# Tuning a nanobody against a glutamate-ammonia ligase adenylyltransferase repeat protein

The starting design is a 113-residue nanobody modelled against a largely helical surface of a glutamate-ammonia ligase adenylyltransferase repeated domain-containing protein from unclassified Nitrospirota.

Target sequence: MTRRAGPYAARRRDSAPLLLASGLSAESVAELLAPFGFEDIKRADDNIQAMAGEPRSRERLAKILDELLAAVARSADPDLALNYWERFLQAGVNRIQLFDYLIMAPRILHLLCAIFGNSPAMAQTLIRDPVLIYWLAEERVLTRRQSRLELEREVRAALANVAAVELKLEALRRFRRRAMLRLGVRDLLRLADVPETTAALSDLACNGGTARRCTGMGRGDWSRPASPSWQWGSSAAAS

Starting nanobody: QVQLQESGGGLVQPGGSLRLSCAASGTTSSSDNMGWYRQAPGKERELVASIFSVGLKLYAESVEGRFTISRDNVKNTLYLQMNSLKPEDTAMYYCRDYYTDSWGQGTQVTVSS

Backbone model:
Amino acid sequence: MTRRAGPYAARRRDSAPLLLASGLSAESVAELLAPFGFEDIKRADDNIQAMAGEPRSRERLAKILDELLAAVARSADPDLALNYWERFLQAGVNRIQLFDYLIMAPRILHLLCAIFGNSPAMAQTLIRDPVLIYWLAEERVLTRRQSRLELEREVRAALANVAAVELKLEALRRFRRRAMLRLGVRDLLRLADVPETTAALSDLACNGGTARRCTGMGRGDWSRPASPSWQWGSSAAAS
Amino acid sequence: QVQLQESGGGLVQPGGSLRLSCAASGTTSSSDNMGWYRQAPGKERELVASIFSVGLKLYAESVEGRFTISRDNVKNTLYLQMNSLKPEDTAMYYCRDYYTDSWGQGTQVTVSS
Repeated sequence: MTRRAGPYAARRRDSAPLLLASGLSAESVAELLAPFGFEDIKRADDNIQAMAGEPRSRERLAKILDELLAAVARSADPDLALNYWERFLQAGVNRIQLFDYLIMAPRILHLLCAIFGNSPAMAQTLIRDPVLIYWLAEERVLTRRQSRLELEREVRAALANVAAVELKLEALRRFRRRAMLRLGVRDLLRLADVPETTAALSDLACNGGTARRCTGMGRGDWSRPASPSWQWGSSAAAS
Repeated sequence: QVQLQESGGGLVQPGGSLRLSCAASGTTSSSDNMGWYRQAPGKERELVASIFSVGLKLYAESVEGRFTISRDNVKNTLYLQMNSLKPEDTAMYYCRDYYTDSWGQGTQVTVSS
């Protein structure tokens, strides 16, 4: 007597023919991709083929493709999530090593799927700097709440040896994107609560755009309190 | 704050070897995740190799098998052993600390007959 599969039905599906078989008809491709909820089957297949690349990386992707497609299908927009996957892999420097890492570390595969399925901003940050996924995979990065003092040290380090104002602004923008990526991943993994997220957003605004107004912790020494106060807390807390 | 200083570049013939060093000073905990990048004239800066605290080493396809990244945690120094050098490896090589997003000043590698 046959039973319907549980939550792992996609794991029993063999999507590997999309990468390993030759000469699949458009109808066969559509049948293989149908369970995953893509609106544009042809584009989804094109993205999967572009993600696979040359034969060695294709073989590796085939080992994780079922799990990747199942996770992408759980996102609000599977087509967009797969587009971000393709862009992320094109931006990287060694697809084979990445796929080997994802085979060994399924948590990171699911983290990437969650990022690409839920946040265009985080996706774009990773596409700009693909090595950040390996930094994010480090438990010390994800499990520690970052204090205001640590953020101040990181801002100073990001601006070190950068003299020109425009280069300082660019460095500050990179710092903000990276900090927002970390915070977003912590929130996505439910490692941060609303008060921590709210405090981190205020600290980033202070360090990135309104440092004079936010340097109130140094008020006694340089004593220039901000004339208008920021009303960050009520608005940010609703997010 | 991390300060990075590269050394070990130079002129070498095709097929030769060089070992680059990047001395890191400042906060020691942030030096666990580092990488080497290179930039040839007229080209964008590209990743060459990275090492992470979890033991993972990554290499660009163009250098895999020829270059080896390593780190001496006692000396707080990152290394890049470059073997079987080719003219297309000619570039300014930069060290990067991923935690602070800090970069060194670079060291020139020139591979020419």

Numbering runs sequentially along each chain, not by an antibody scheme. In CDR2, F52, L56 and L58 gather around target Y134, while S53 joins N33 of CDR1 in hydrogen bonding to target E138. In CDR3, R96 and D101 form salt bridges with target D129 and R174, respectively.

All structures and binding effects here are computed, and only experiments could confirm them.

## S50L/Y59T

Binder S50 grazes target V131, and the backbone of Y59 hydrogen bonds to target N94 and Q97. Replacing both is predicted to weaken binding. No reliable pose emerges, so the cause is uncertain: leucine may crowd the interface, or threonine may support the CDR2 backbone less well.

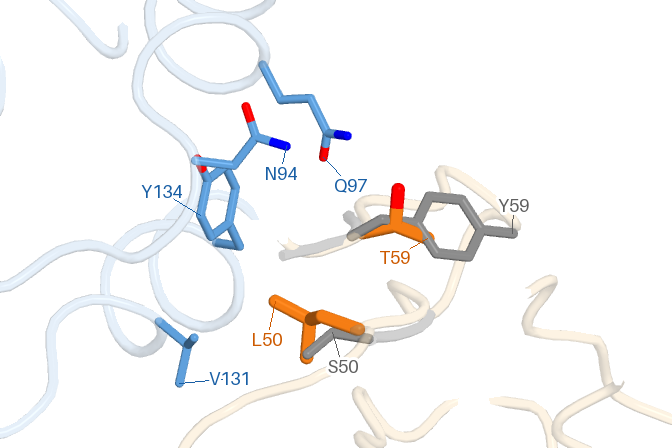
S50L/Y59T overlaid on the parent pose near target N94, Q97, V131 and Y134, with old side chains gray, new ones orange and target residues blue. Here and below, any dashes link polar atoms that lie close in one sampled model; the discussion ignores those that don't recur across predictions.

## S29Q/L58F/Y98L

Binder S29 has no steady partner, L58 rests against target Q97 and Y134, and Y98 lies on target V131 while its backbone bonds to R178. The predicted effect is negative, and the variant cannot be placed with confidence. Reshaping two packing side chains may spoil the fit, though no single replacement can be blamed.

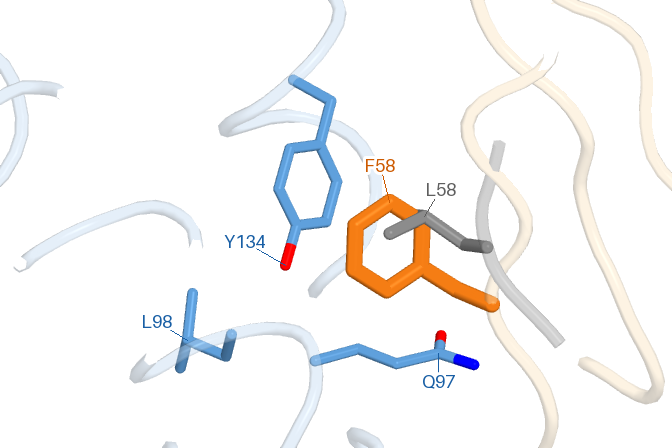
L58F beside target Q97, L98 and Y134.

## D101Y

This replacement puts a neutral aromatic ring where binder D101 pairs with target R174. It is predicted to weaken binding, so the starting design remains the parent sequence. There is no dependable pose, but in this setting the ring may not make up for the lost salt bridge.

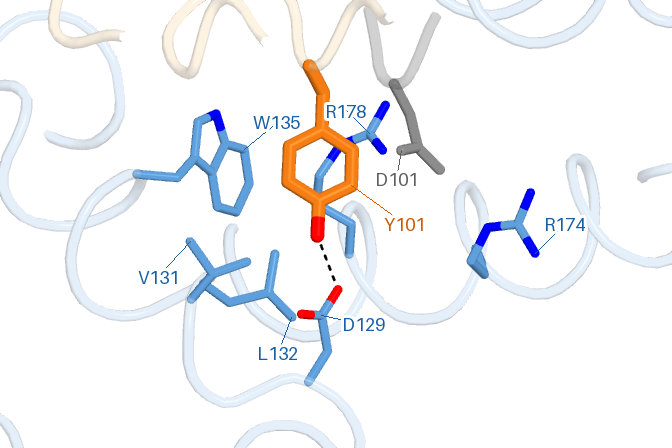
D101Y among target D129, L132, R174 and R178.

## Y99R

Binder Y99 hydrogen bonds to target R178 through its backbone. Arginine here is predicted to strengthen binding, and this variant becomes the parent sequence.

R99 keeps the backbone bond, which needs no particular side chain. Elsewhere, binder F52 gains packing against target W135, and binder L47 leaves target V93. The benefit may come from a small shift in seating, since the arginine itself adds no contact to explain it.

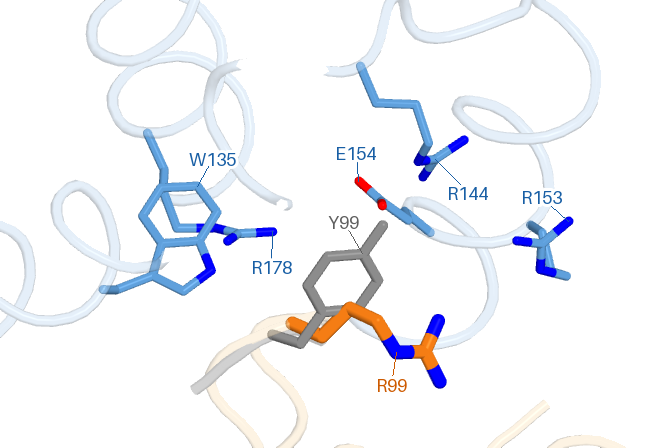
Y99R with target W135, R153, E154 and R178.

## R96K

Binder R96 forms the salt bridge to target D129, and lysine preserves its charge. The predicted effect is strongly negative, with no trustworthy pose. Charge alone appears insufficient: arginine reaches farther, and its flat guanidinium group can offer a carboxylate two hydrogen bonds in a geometry lysine cannot match.

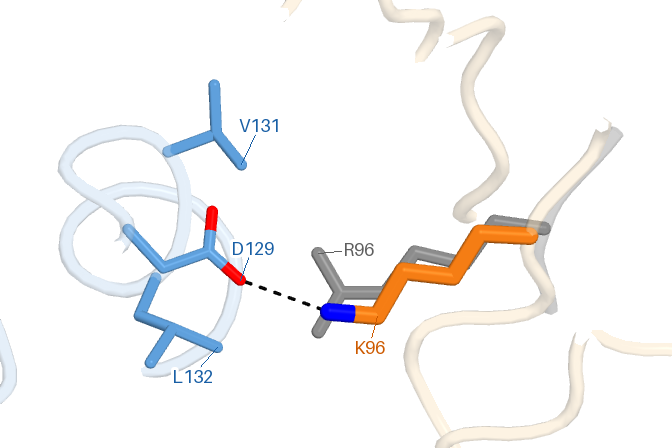
R96K near target D129, V131 and L132.

## N33R/T100D/D101E

In the current parent sequence, N33 lies against target E138, T100 against A157, and D101 against R178. Together these replacements are predicted to weaken binding greatly, and the pose is unresolved. Arginine near E138 and glutamate near R178 look complementary on paper, but longer side chains may not fit, and aspartate may be poorly suited to a nonpolar alanine contact.

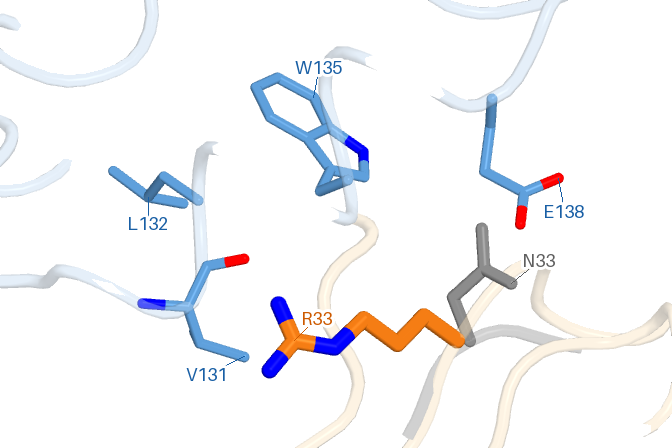
N33R overlaid on the parent pose near target V131, W135 and E138.

## S31T/D101Y

Binder S31 makes no lasting target contact, while D101 leans on target R178. The predicted effect of this pair is strongly negative. Without a credible pose, contacts cannot explain it, although position 101 is the likelier contributor because it sits in the interface.

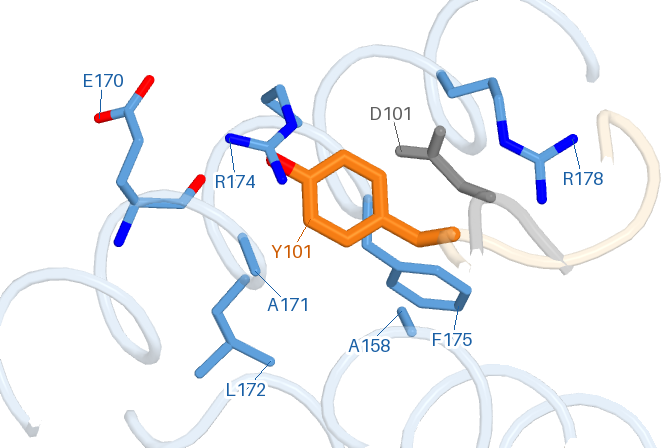
D101Y overlaid on the parent pose near target A158, R174, F175 and R178.

## K57I/D101Y

Here the same replacement next to target R178 accompanies a change at binder K57, which has no consistent partner. Binding is predicted to weaken sharply. The variant again lacks a settled pose, and the contribution of isoleucine cannot be separated from that of tyrosine.

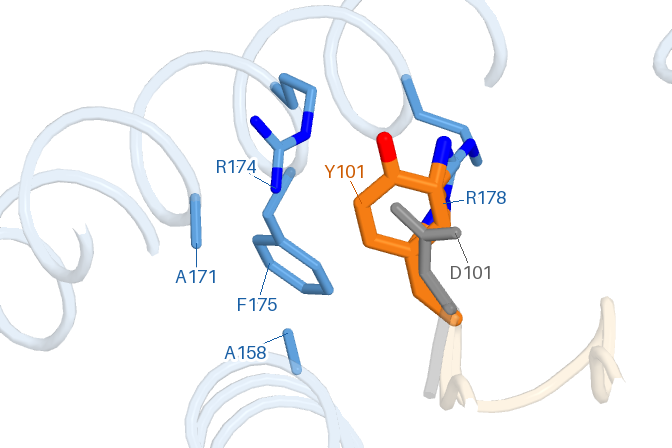
D101Y with target A171, R174, F175 and R178.

## D101Y on the Y99R background

This variant changes only binder D101, which rests on target R178. The predicted effect is strongly negative, with no reliable placement. Tyrosine alone is therefore enough to harm this parent sequence, and it could account for the previous two results without any help from S31T or K57I.

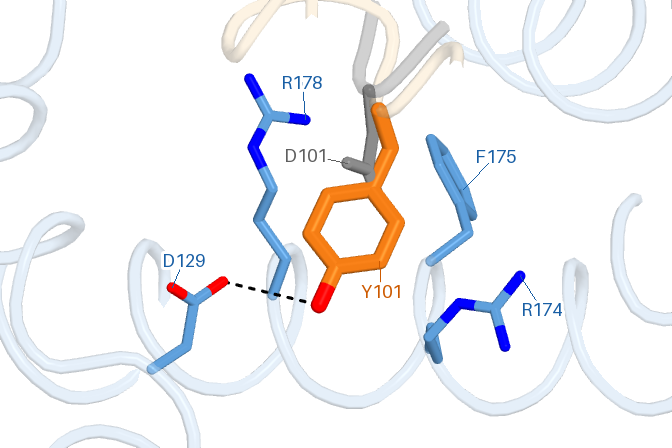
D101Y near target D129, R174, F175 and R178.

## T28I/N33S/D101Y

Binder T28 brushes target R153, N33 sits against E138, and D101 against R178. The combination is predicted to strengthen binding, and all three replacements join Y99R in the parent sequence.

Y101 now hydrogen bonds to target D129 and nestles against R174, F175 and R178. Tyrosine suits such a site, because its ring can lie against arginine and phenylalanine side chains while its hydroxyl reaches a carboxylate. Binder S33 hydrogen bonds to target E138, and I28 has no steady contact.

Since D101Y alone is unfavorable, one or both CDR1 replacements must matter. Perhaps the smaller serine lets the nanobody settle where the ring fits, but no variant isolates that idea.

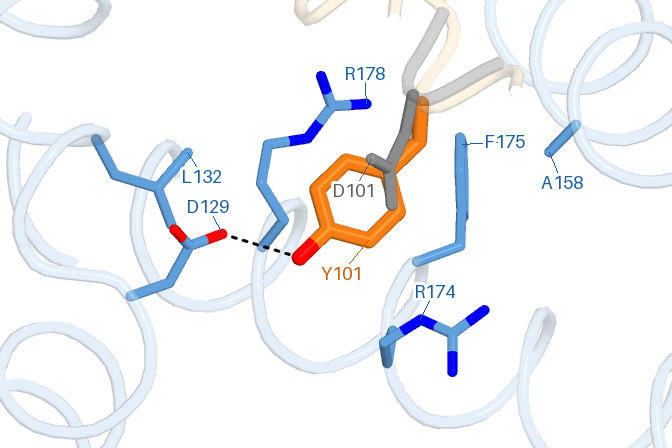
D101Y among target D129, L132, R174, F175 and R178.

## F52R/S102I

Binder F52 now contacts target V131, Y134, W135 and E138, and S102 hydrogen bonds to the backbone of target A157. Replacing both is predicted to weaken binding substantially, leaving no convincing pose. Arginine probably suits this largely hydrophobic patch poorly, even with E138 at hand, and isoleucine lacks the serine hydroxyl.

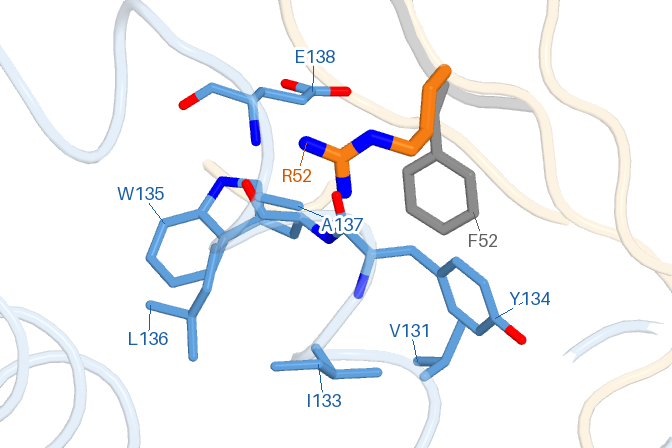
F52R overlaid on the parent pose near target V131, Y134, W135 and E138.

## D32N/S50I/F52R

Binder D32 and S50 only skim target R140 and V131, respectively, whereas F52 covers the patch around target Y134 and W135. The predicted effect is strongly negative, and the pose is uncertain. Two large losses sharing F52R suggest that the ring matters, although both variants carry other changes.

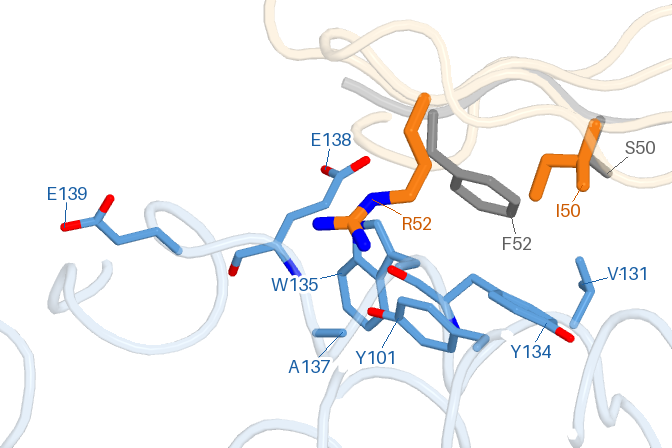
F52R and S50I overlaid on the parent pose near target V131, Y134, W135 and E138.

## S29G/Y59F/R96Y

Binder S29 has no regular partner, Y59 bonds through its backbone to target N94 and Q97, and R96 pairs with target D129. This variant is predicted to weaken binding greatly and cannot be positioned reliably. Phenylalanine could keep the backbone bonds, so the missing salt bridge is the leading suspect, consistent with R96K.

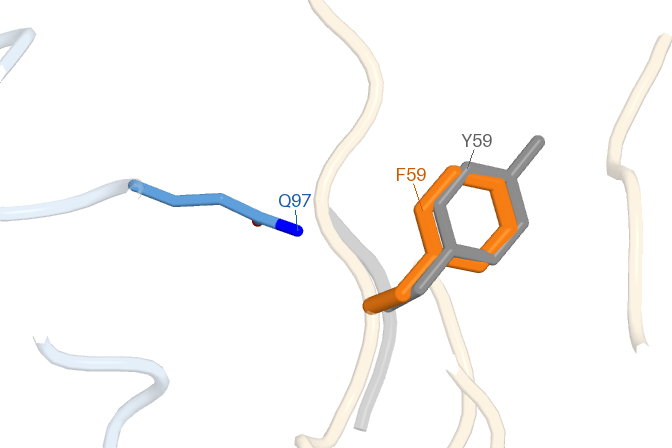
Y59F beside target Q97.

## S31T

In the current parent sequence, S31 lightly touches target R140. Adding a methyl group is predicted to weaken binding. T31 has no steady contact, and binder Y101 loses its hydrogen bond to target D129. This suggests that a small CDR1 change can affect how CDR3 sits.

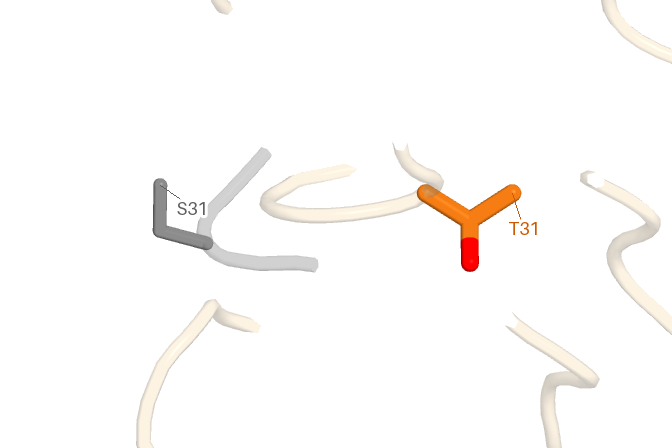
S31T with the parent overlaid on the variant's pose and no target residue close enough to draw.

## V54N/K57I

Binder V54 has no stable target contact, and K57 just reaches target Q97. The predicted effect is strongly positive, and both replacements are kept.

N54 grazes target E138, while I57 makes no steady contact. Binder S102 gives up its hydrogen bond to the backbone of target A157 and packs against A158, and binder Y98 loses contact with target W135. These shifts do not readily explain so large a gain. A better CDR2 conformation is possible, as asparagine suits turns and isoleucine suits strands, but neither replacement is tested alone.

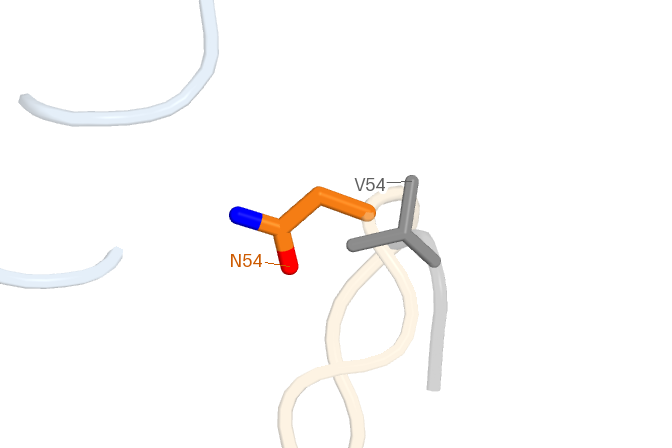
V54N, with no target residue close enough to draw.

## T28I/N33S/V54N/K57I/Y99R/D101Y

This last variant is the best overall. It has a confidently modelled interface and is predicted to bind much more strongly than the starting design.

Final nanobody: QVQLQESGGGLVQPGGSLRLSCAASGTISSSDSMGWYRQAPGKERELVASIFSNGLILYAESVEGRFTISRDNVKNTLYLQMNSLKPEDTAMYYCRDYRTYSWGQGTQVTVSS

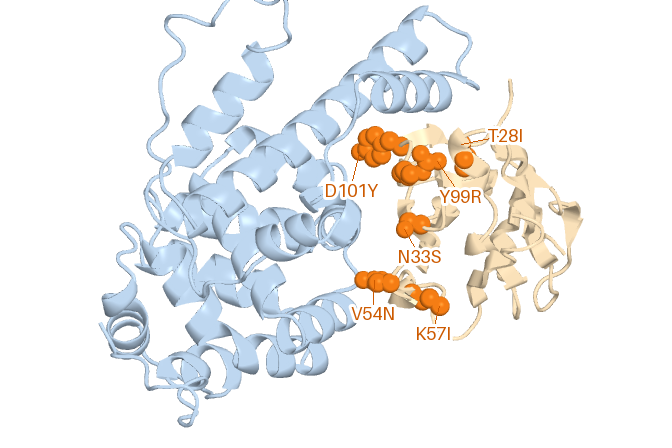
The whole final complex, with the target pale blue, the binder pale orange and side chains that differ from the start as orange spheres.

## What this target wants from a binder

The predictions favor hydrophobic CDR2 side chains over the helix bearing target V131, Y134 and W135, with an aromatic ring at binder position 52 and leucines at 56 and 58. Small hydrogen-bonding residues, S33 and S53, meet target E138 alongside. Binder E64 and the backbone of Y59 hold target N94 and Q97.

In CDR3, they favor arginine at 96 for target D129, and tyrosine at 101 to reach that same carboxylate while packing against target L132, R174, F175 and R178. That tyrosine is favored only in the company of T28I/N33S. Binder positions 98 and 99 engage target R178 through the backbone, with arginine preferred over tyrosine at 99. V54N/K57I is favored as a pair despite little direct contact.

The predictions argue against replacing R96, even with lysine, and against threonine at 31. Less directly, they discourage arginine at 52 and extra bulk at 50, both seen only in combinations. A nearby opposite charge is not enough to justify a replacement on this surface, where fit and the surrounding sequence appear to matter as much.